The target is a tissue inhibitor of metalloproteinase from Bacteroidota, or possibly one domain of it.

Target sequence: MVEKRKFKFILFIMLLFWGTQLSYACDCDSQGSFLTVASKTEFVSLVKIKKYLTFKKIYTEKIPTSMEVEIIQIFKGKETRKKIIVWGDNGNLCRPYLSKFRVNKHYVIAFYSGIKGSDDFGHKGEKNNDYFISSCGEYWLDADINERNAQGLVLNDKKSISFKELDVFFDKN

Starting minibinder sequence: NEITEEELEELIELFFEMMMFRRNMQQDERQEEARGYSNPDGEAYMAMMRKLFEAMFEKFLELLLKMLKKMQ

Computed backbone of the complex, before any changes:
Amino acid sequence: MVEKRKFKFILFIMLLFWGTQLSYACDCDSQGSFLTVASKTEFVSLVKIKKYLTFKKIYTEKIPTSMEVEIIQIFKGKETRKKIIVWGDNGNLCRPYLSKFRVNKHYVIAFYSGIKGSDDFGHKGEKNNDYFISSCGEYWLDADINERNAQGLVLNDKKSISFKELDVFFDKN
Amino acid sequence: NEITEEELEELIELFFEMMMFRRNMQQDERQEEARGYSNPDGEAYMAMMRKLFEAMFEKFLELLLKMLKKMQ
């Protein structure tokens, strides 16, 4: 049994939390456009989203927290596997929920290396040889495999970049 | 006629889910605004986020009104 006074007190506390917006969620500024942020990451690749792997239940929905992607073309970094595991948000990380990425679509993504063994900075099952995506900037571009270009905030006012231009940018050739 | 501890716990848990989700939506909206443009996938994602928040809020109001009725 909950006393009327206890219930009123809890409602008051809820109003205080709602009004002050106290929460344990990501709060970061944009770190810039794709070419700016990708210069800081370890691995940049054209990938195809294969399937979602793990999920978190948020109310009535299951939201993907990890996914398998197929590596189509590497622009920066080294990776010998054809498929890799990519980790997103768990509600408290500065990462996108992976619902932003549609299965069977292609993207150019700038990846950070996965973070093993920290519930505060990564997922319980996340490994150092996995990857994650930051949400604190333009870390991915939509890719058009037929036109062989990518679209998004590339740099300044540039909204499109070819896969060949990406190769040149990261490879000095 | 009585509010149970289980009902109160359900309300509190939903409240915190809403708070966390609202903060995430606000962060996503600020980043989309900083872009100065949108695409269909980004719009679809934000629509899904808003729809889920609205569903949580409707359930919260339902539980709250039920509990207020019990306090009469």

All structures and binding effects described here are inferred by computation, not measured.

The first mutant has leucine in place of binder Met67, which rests against target Phe7. Its affinity is estimated to be close to that of the starting design, which remains the reference until a mutant improves on it. Leucine keeps the contact, suggesting that either nonpolar side chain suits this ring.

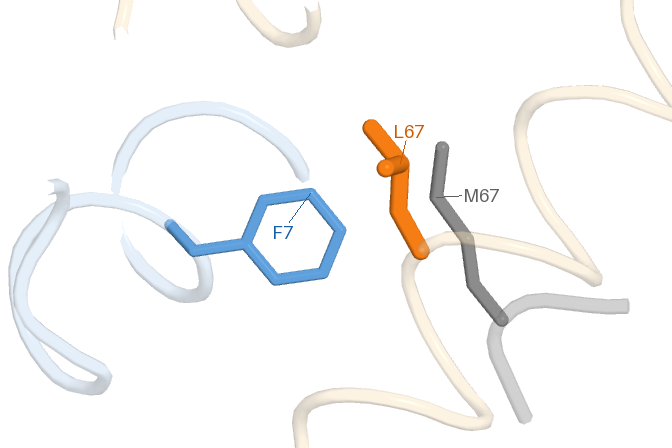
Leucine (orange) in place of Met67 (gray), with target Phe7 (blue). Dashes in these pictures mark polar contacts in a single prediction; the text counts only contacts that most of the models share.

Asparagine in place of Arg35 changes a residue that forms a salt bridge with target Glu138. This mutant is predicted to bind worse. Asparagine only grazes target Gly152, Leu153 and Lys159, and its short, neutral side chain seems a poor substitute for the charge pair.

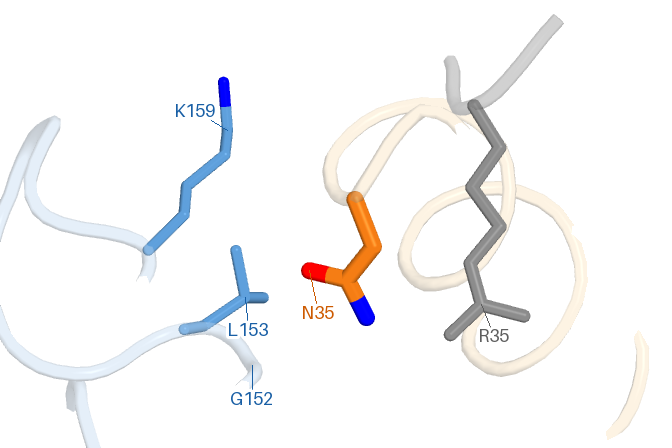
Asparagine in place of Arg35, with target Gly152, Leu153 and Lys159 and the old binder superimposed on the new pose.

The next mutant has valine in place of Leu8, methionine in place of both Gln27 and Gln31, and glutamine in place of Asp41. On the target, the leucine contacts Val2, Phe7 and Ile10, the glutamines hydrogen-bond to the Cys28 and Ser135 backbone, and the aspartate pairs with Arg102 and Lys105. The mutant is expected to bind about as well as the reference. Both methionines settle around target Cys28, and Gln41 hydrogen-bonds to target Lys100 and Tyr107, perhaps offsetting the lost interactions.

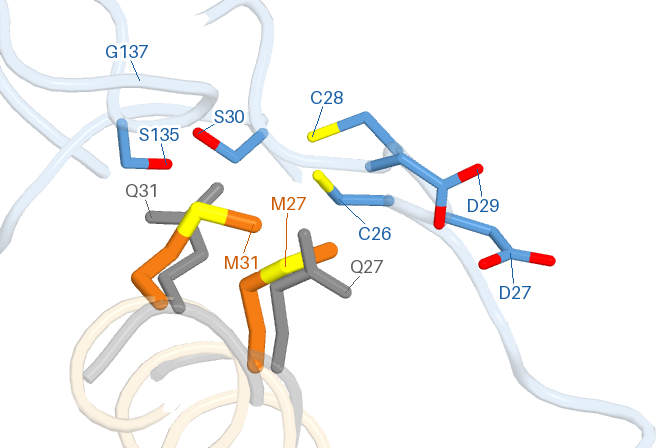
Methionines in place of Gln27 and Gln31, with target Cys26 to Ser30, Ser135 and Gly137.

Lysine in place of Glu62, which has no stable target contact, accompanies alanine in place of Met71, which touches target Lys4 and Phe7. As modeled, the pair appears to leave binding unaffected. Alanine still reaches target Phe7, so a long side chain may be unnecessary here.

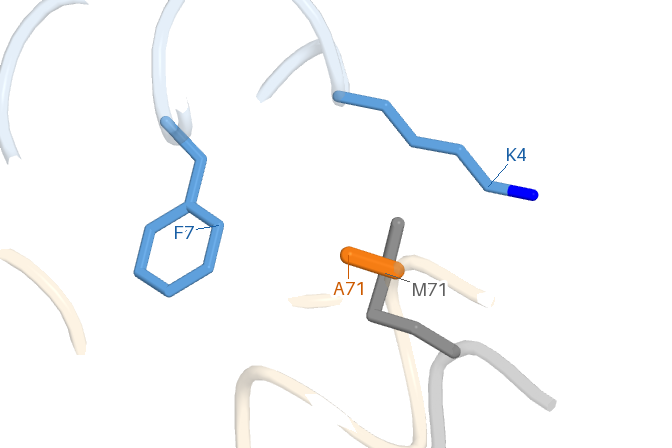
Alanine in place of Met71, with target Lys4 and Phe7.

Aspartate in place of Leu14, which brushes target Tyr59, is combined with tryptophan in place of Tyr45, which lies against target Ser99 and Lys100. Affinity is estimated to be far lower than that of the reference. The complex cannot be modeled reliably, so contacts offer no explanation and neither mutation can be singled out.

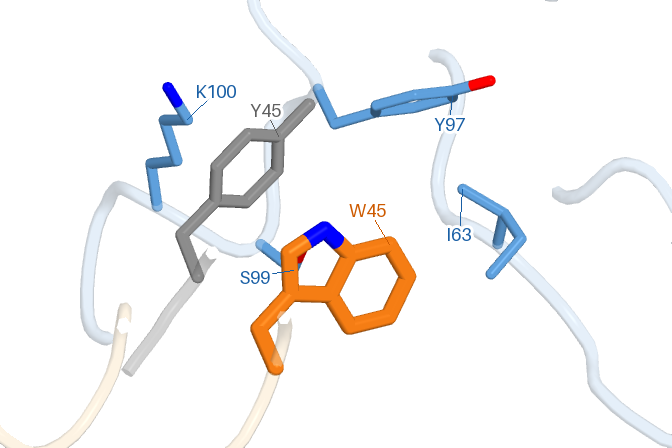
Tryptophan in place of Tyr45, with target Ile63, Tyr97, Ser99 and Lys100.

Another mutant carries methionine in place of Leu11, glutamine in place of Asn24, arginine in place of Ala34 and leucine in place of Met67. Binder Leu11 and Met67 contact target Met14 and Phe7 respectively, Asn24 skims target Asp89, Gly91 and Tyr97, and Ala34 has no regular partner. The mutant is predicted to bind better and becomes the reference. Gln24 rests on target Tyr97, Arg34 pairs with target Glu138, and Leu67 additionally reaches target Leu11. Closer packing and complementary charge may both help, although no mutation is isolated.

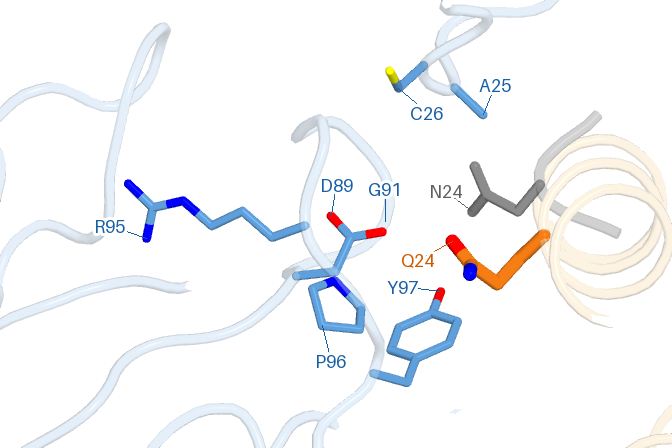
Glutamine in place of Asn24, with target residues including Asp89, Gly91 and Tyr97.

Valine in place of Phe21 removes a ring that lies against target Ile58 and Tyr97. The mutant is expected to bind more tightly than the reference, and the mutation is carried forward. Valine hardly reaches either residue, but binder Arg34, Arg35 and Met48 gain contacts. The smaller side chain may let the helices seat more comfortably.

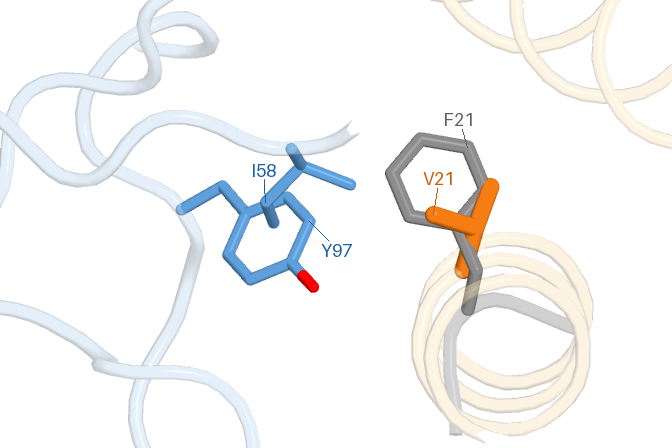
Valine in place of Phe21, with target Ile58 and Tyr97.

Alanine in place of Met71, which now contacts target Phe7, is next tried alone. As modeled, it appears to leave binding unaffected. Alanine merely brushes target Glu3, implying that packing at this position contributes little.

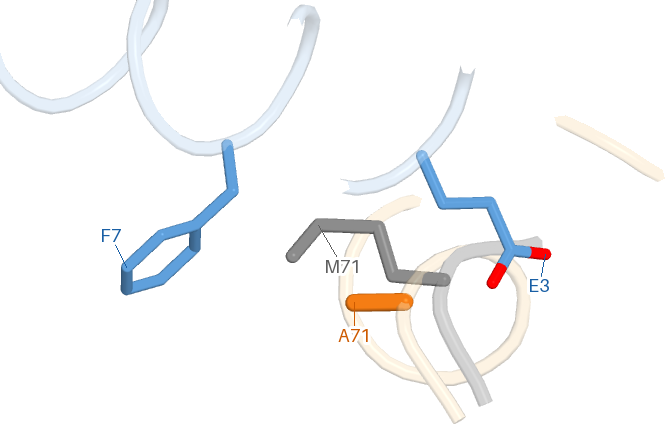
Alanine in place of Met71, with target Glu3 and Phe7.

Phenylalanine in place of Leu14, which sits against target Tyr59, is paired with glutamate in place of Phe57, which has no consistent target partner. Affinity is estimated to be higher than that of the reference, and both mutations are kept. Phe14 retains the tyrosine contact, while Glu57 touches and hydrogen-bonds to target Trp18. Aromatic packing and an acceptor for the indole NH are both plausible contributors.

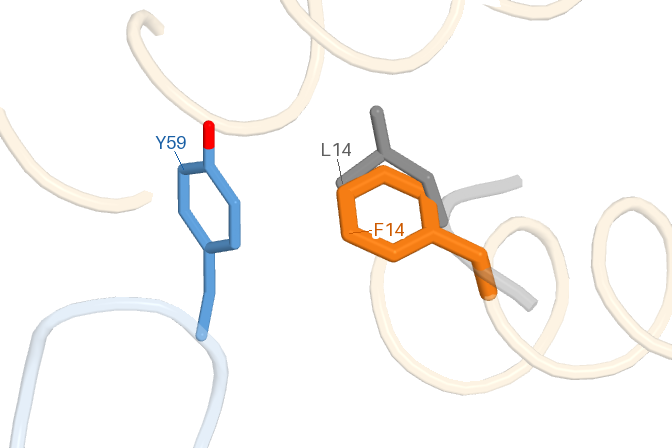
Phenylalanine in place of Leu14, with target Tyr59.

The following mutant has tyrosine in place of Phe14, isoleucine in place of both Gln24 and Arg34, and serine in place of Ala55. Phe14 and Ala55 contact target Tyr59, Gln24 hydrogen-bonds to target Asp89 and Arg95, and Arg34 pairs with target Asp29 and Glu138. The mutant is predicted to bind far worse. The binder shifts, the isoleucines make only packing contacts, and Ser55 loses target Tyr59. Poorer fit around that ring may contribute, but the effects cannot be separated.

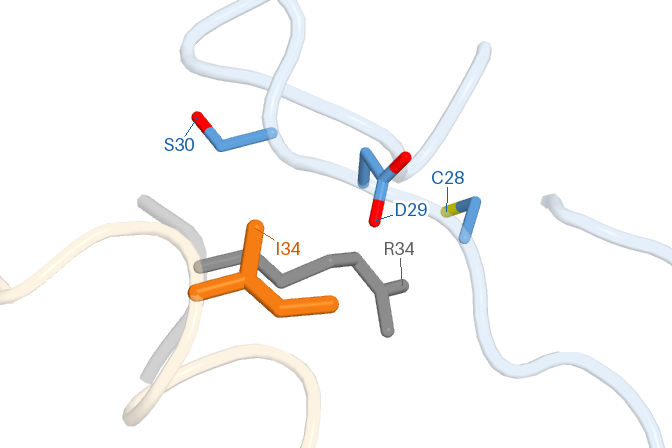
Isoleucine in place of Arg34, with target Cys28, Asp29 and Ser30 and the old binder superimposed on the new pose.

Isoleucine in place of Arg22 replaces a side chain that hydrogen-bonds to the backbone of target Phe17, Trp18 and Thr20. The mutant is expected to bind less tightly than the reference. Isoleucine makes no lasting contact, presumably because it lacks the reach and the donor groups to engage those carbonyls.

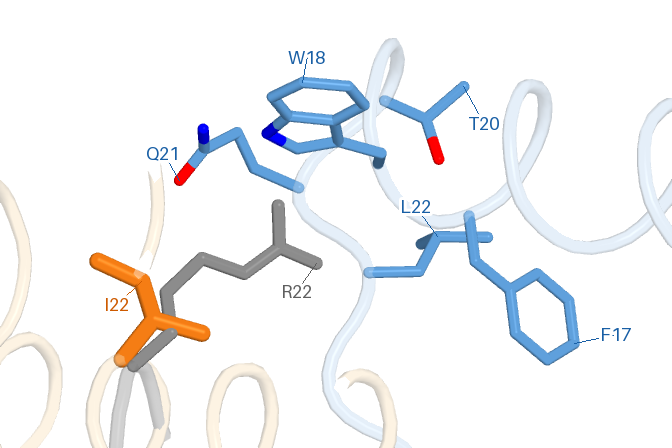
Isoleucine in place of Arg22, with target Phe17, Trp18 and Thr20 to Leu22.

Methionine in place of Ile12 comes with alanine in place of both Gln24 and Arg34, and glutamine in place of Met71. Ile12 touches target Ile10, Gln24 and Arg34 engage target carboxylates, and Met71 meets target Lys4 and Phe7. In the model, binding appears unaffected. Met12 and Gln71 preserve the packing, whereas the alanines give up the polar interactions, which therefore seem dispensable in this setting.

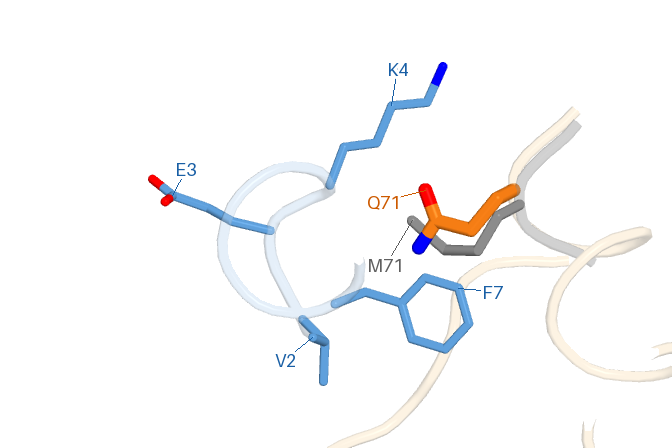
Glutamine in place of Met71, with target Val2, Glu3, Lys4 and Phe7.

Aspartate in place of Glu57 shortens the side chain that hydrogen-bonds to target Trp18. Estimated affinity is close to that of the reference. Aspartate maintains both the bond and the packing, so either carboxylate seems to serve.

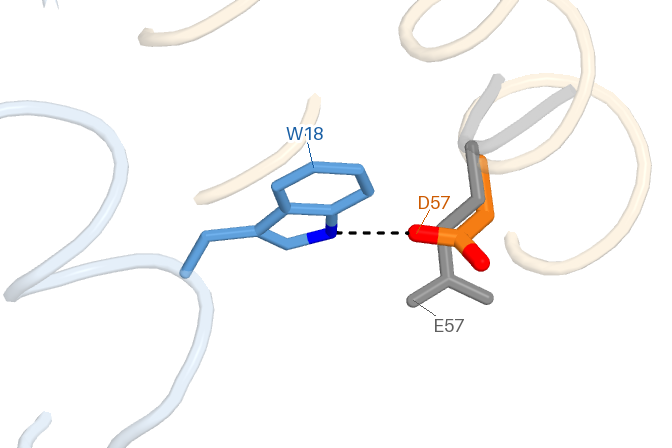
Aspartate in place of Glu57, with target Trp18.

The next mutant combines valine in place of Glu5, methionine in place of Val21, threonine in place of Tyr37 and tyrosine in place of Ala55. Glu5 pairs with target Lys6, Val21 skims target Ile58 and Tyr97, Tyr37 hydrogen-bonds to target Asp142, Gln151 and Gly152, and Ala55 touches target Tyr59. Predicted binding is far worse. Met21 and Tyr55 still meet target tyrosines, but the salt bridge disappears and Thr37 has no stable partner. These polar losses or the added bulk could be responsible.

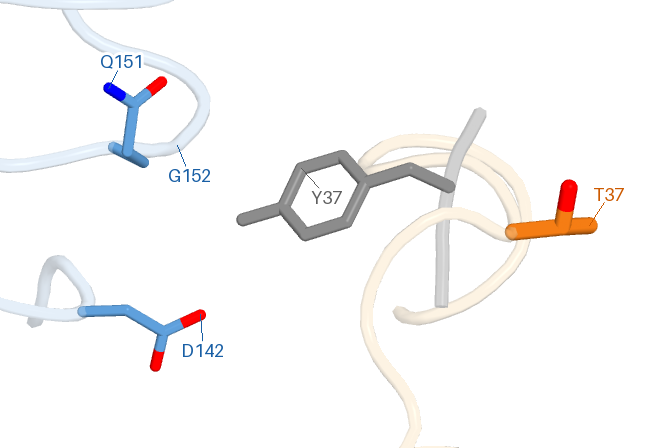
Threonine in place of Tyr37, with target Asp142, Gln151 and Gly152.

Aspartate in place of Glu2 is tested with valine in place of Arg22, lysine in place of Arg23 and tryptophan in place of Met71. Glu2 and Met71 contact the target's N-terminal segment, Arg22 bonds to its backbone around Trp18, and Arg23 bonds to target Cys26, Asp89 and Leu93. The mutant is expected to bind less tightly than the reference. The binder moves, Asp2 and Val22 disengage, Lys23 keeps only target Cys26, and Trp71 grazes target Phe9. Losing the arginine hydrogen bonds is a likely factor.

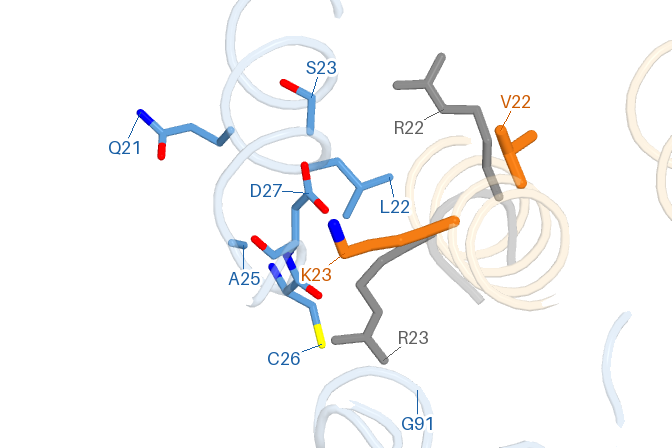
Valine in place of Arg22 and lysine in place of Arg23, with target residues including Gln21, Ala25 and Cys26.

Another combination puts tryptophan in place of Phe15, leucine in place of Met20, tyrosine in place of Arg22 and histidine in place of Lys59. Phe15 contacts target Met14, Phe17 and Trp18, Arg22 bonds to the adjoining backbone, and Met20 and Lys59 touch target Ala25 and Tyr59 respectively. As modeled, the combination appears to impair binding. Trp15 loses target Trp18, and Tyr22 leans on that ring without bonding to the backbone. A new hydrogen bond from His59 to target Tyr59 apparently fails to compensate.

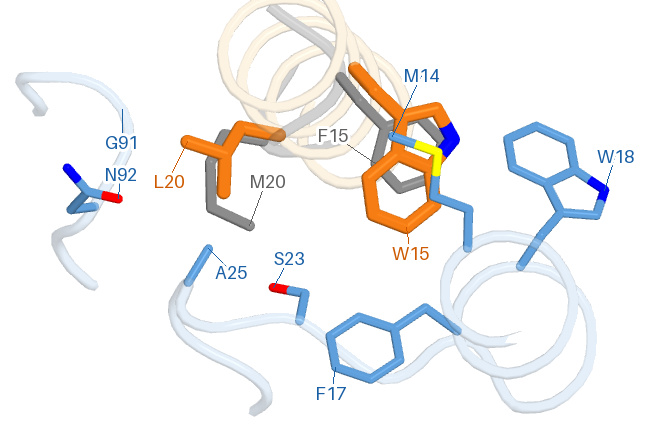
Tryptophan in place of Phe15 and leucine in place of Met20, with target residues including Met14, Phe17, Trp18 and Ala25.

Valine in place of Arg22 is paired with tyrosine in place of Arg35. The former arginine holds the target backbone around Trp18, and the latter forms salt bridges with target Glu138 and Asp142. Affinity is estimated to be far lower than that of the reference. In a shifted pose, Val22 has no steady partner and Tyr35 rests only on target Gly152, consistent with losing polar anchors at separate sites.

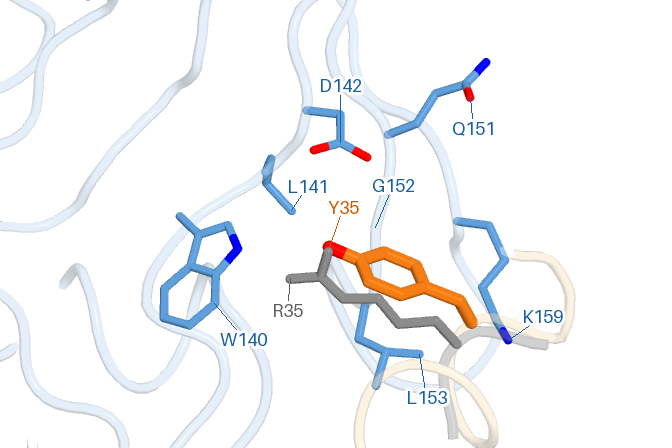
Tyrosine in place of Arg35, with target residues including Trp140, Asp142 and Gly152.

Leucine in place of Glu17 and glutamine in place of Met56 alter residues that both lie against target Ile58. The mutant is predicted to bind far worse. Leu17 loses contact, Gln56 retains only target Tyr59, and Arg22 loses part of its hold on the target backbone. Disturbed packing around target Ile58 may thus affect the wider interface.

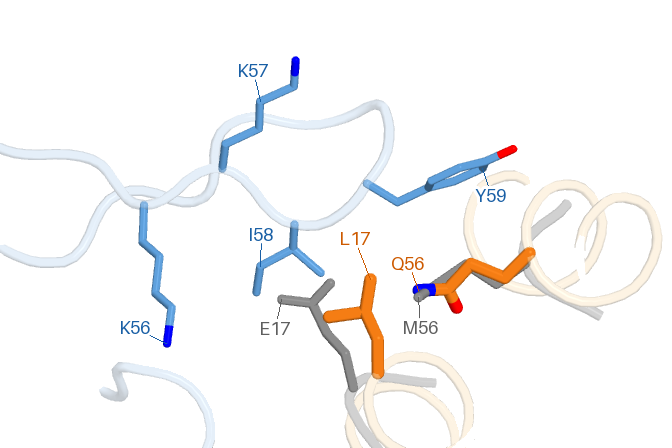
Leucine in place of Glu17 and glutamine in place of Met56, with target Lys56 to Tyr59.

The best design is the ninth mutant, which accumulates Met11, Phe14, Val21, Gln24, Arg34, Glu57 and Leu67. It is predicted to bind far better than the starting design, with a confidently modeled interface.

Final sequence: NEITEEELEEMIEFFFEMMMVRRQMQQDERQEERRGYSNPDGEAYMAMMRKLFEAMEEKFLELLLKLLKKMQ

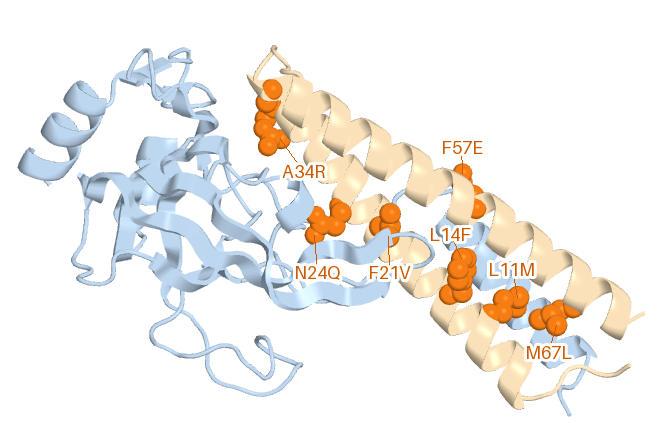
The final complex, with the target pale blue, the binder pale orange and the mutated side chains as orange spheres.

The predictions favor a binder that combines nonpolar packing with long polar side chains. Single mutations support arginine at binder position 22, facing the target backbone around Trp18, and at 35, facing target Glu138 and Asp142. They also favor valine over phenylalanine at 21. Combined mutations give weaker support to Arg23, Tyr37, a carboxylate at 57 beside target Trp18, and Phe15 against the target's hydrophobic N-terminal helix. The same holds for binder Phe14, Glu17, Ala55 and Met56 around target Ile58 and Tyr59.

Binder position 71 is tolerant, and positions 24 and 34 accept alanine, although a mutant with isoleucine at both fares poorly. The predictions chiefly argue against exchanging the arginines at 22 and 35 for uncharged residues and, less certainly, against disturbing the packing around target Ile58 and Tyr59 or combining aspartate at 14 with tryptophan at 45.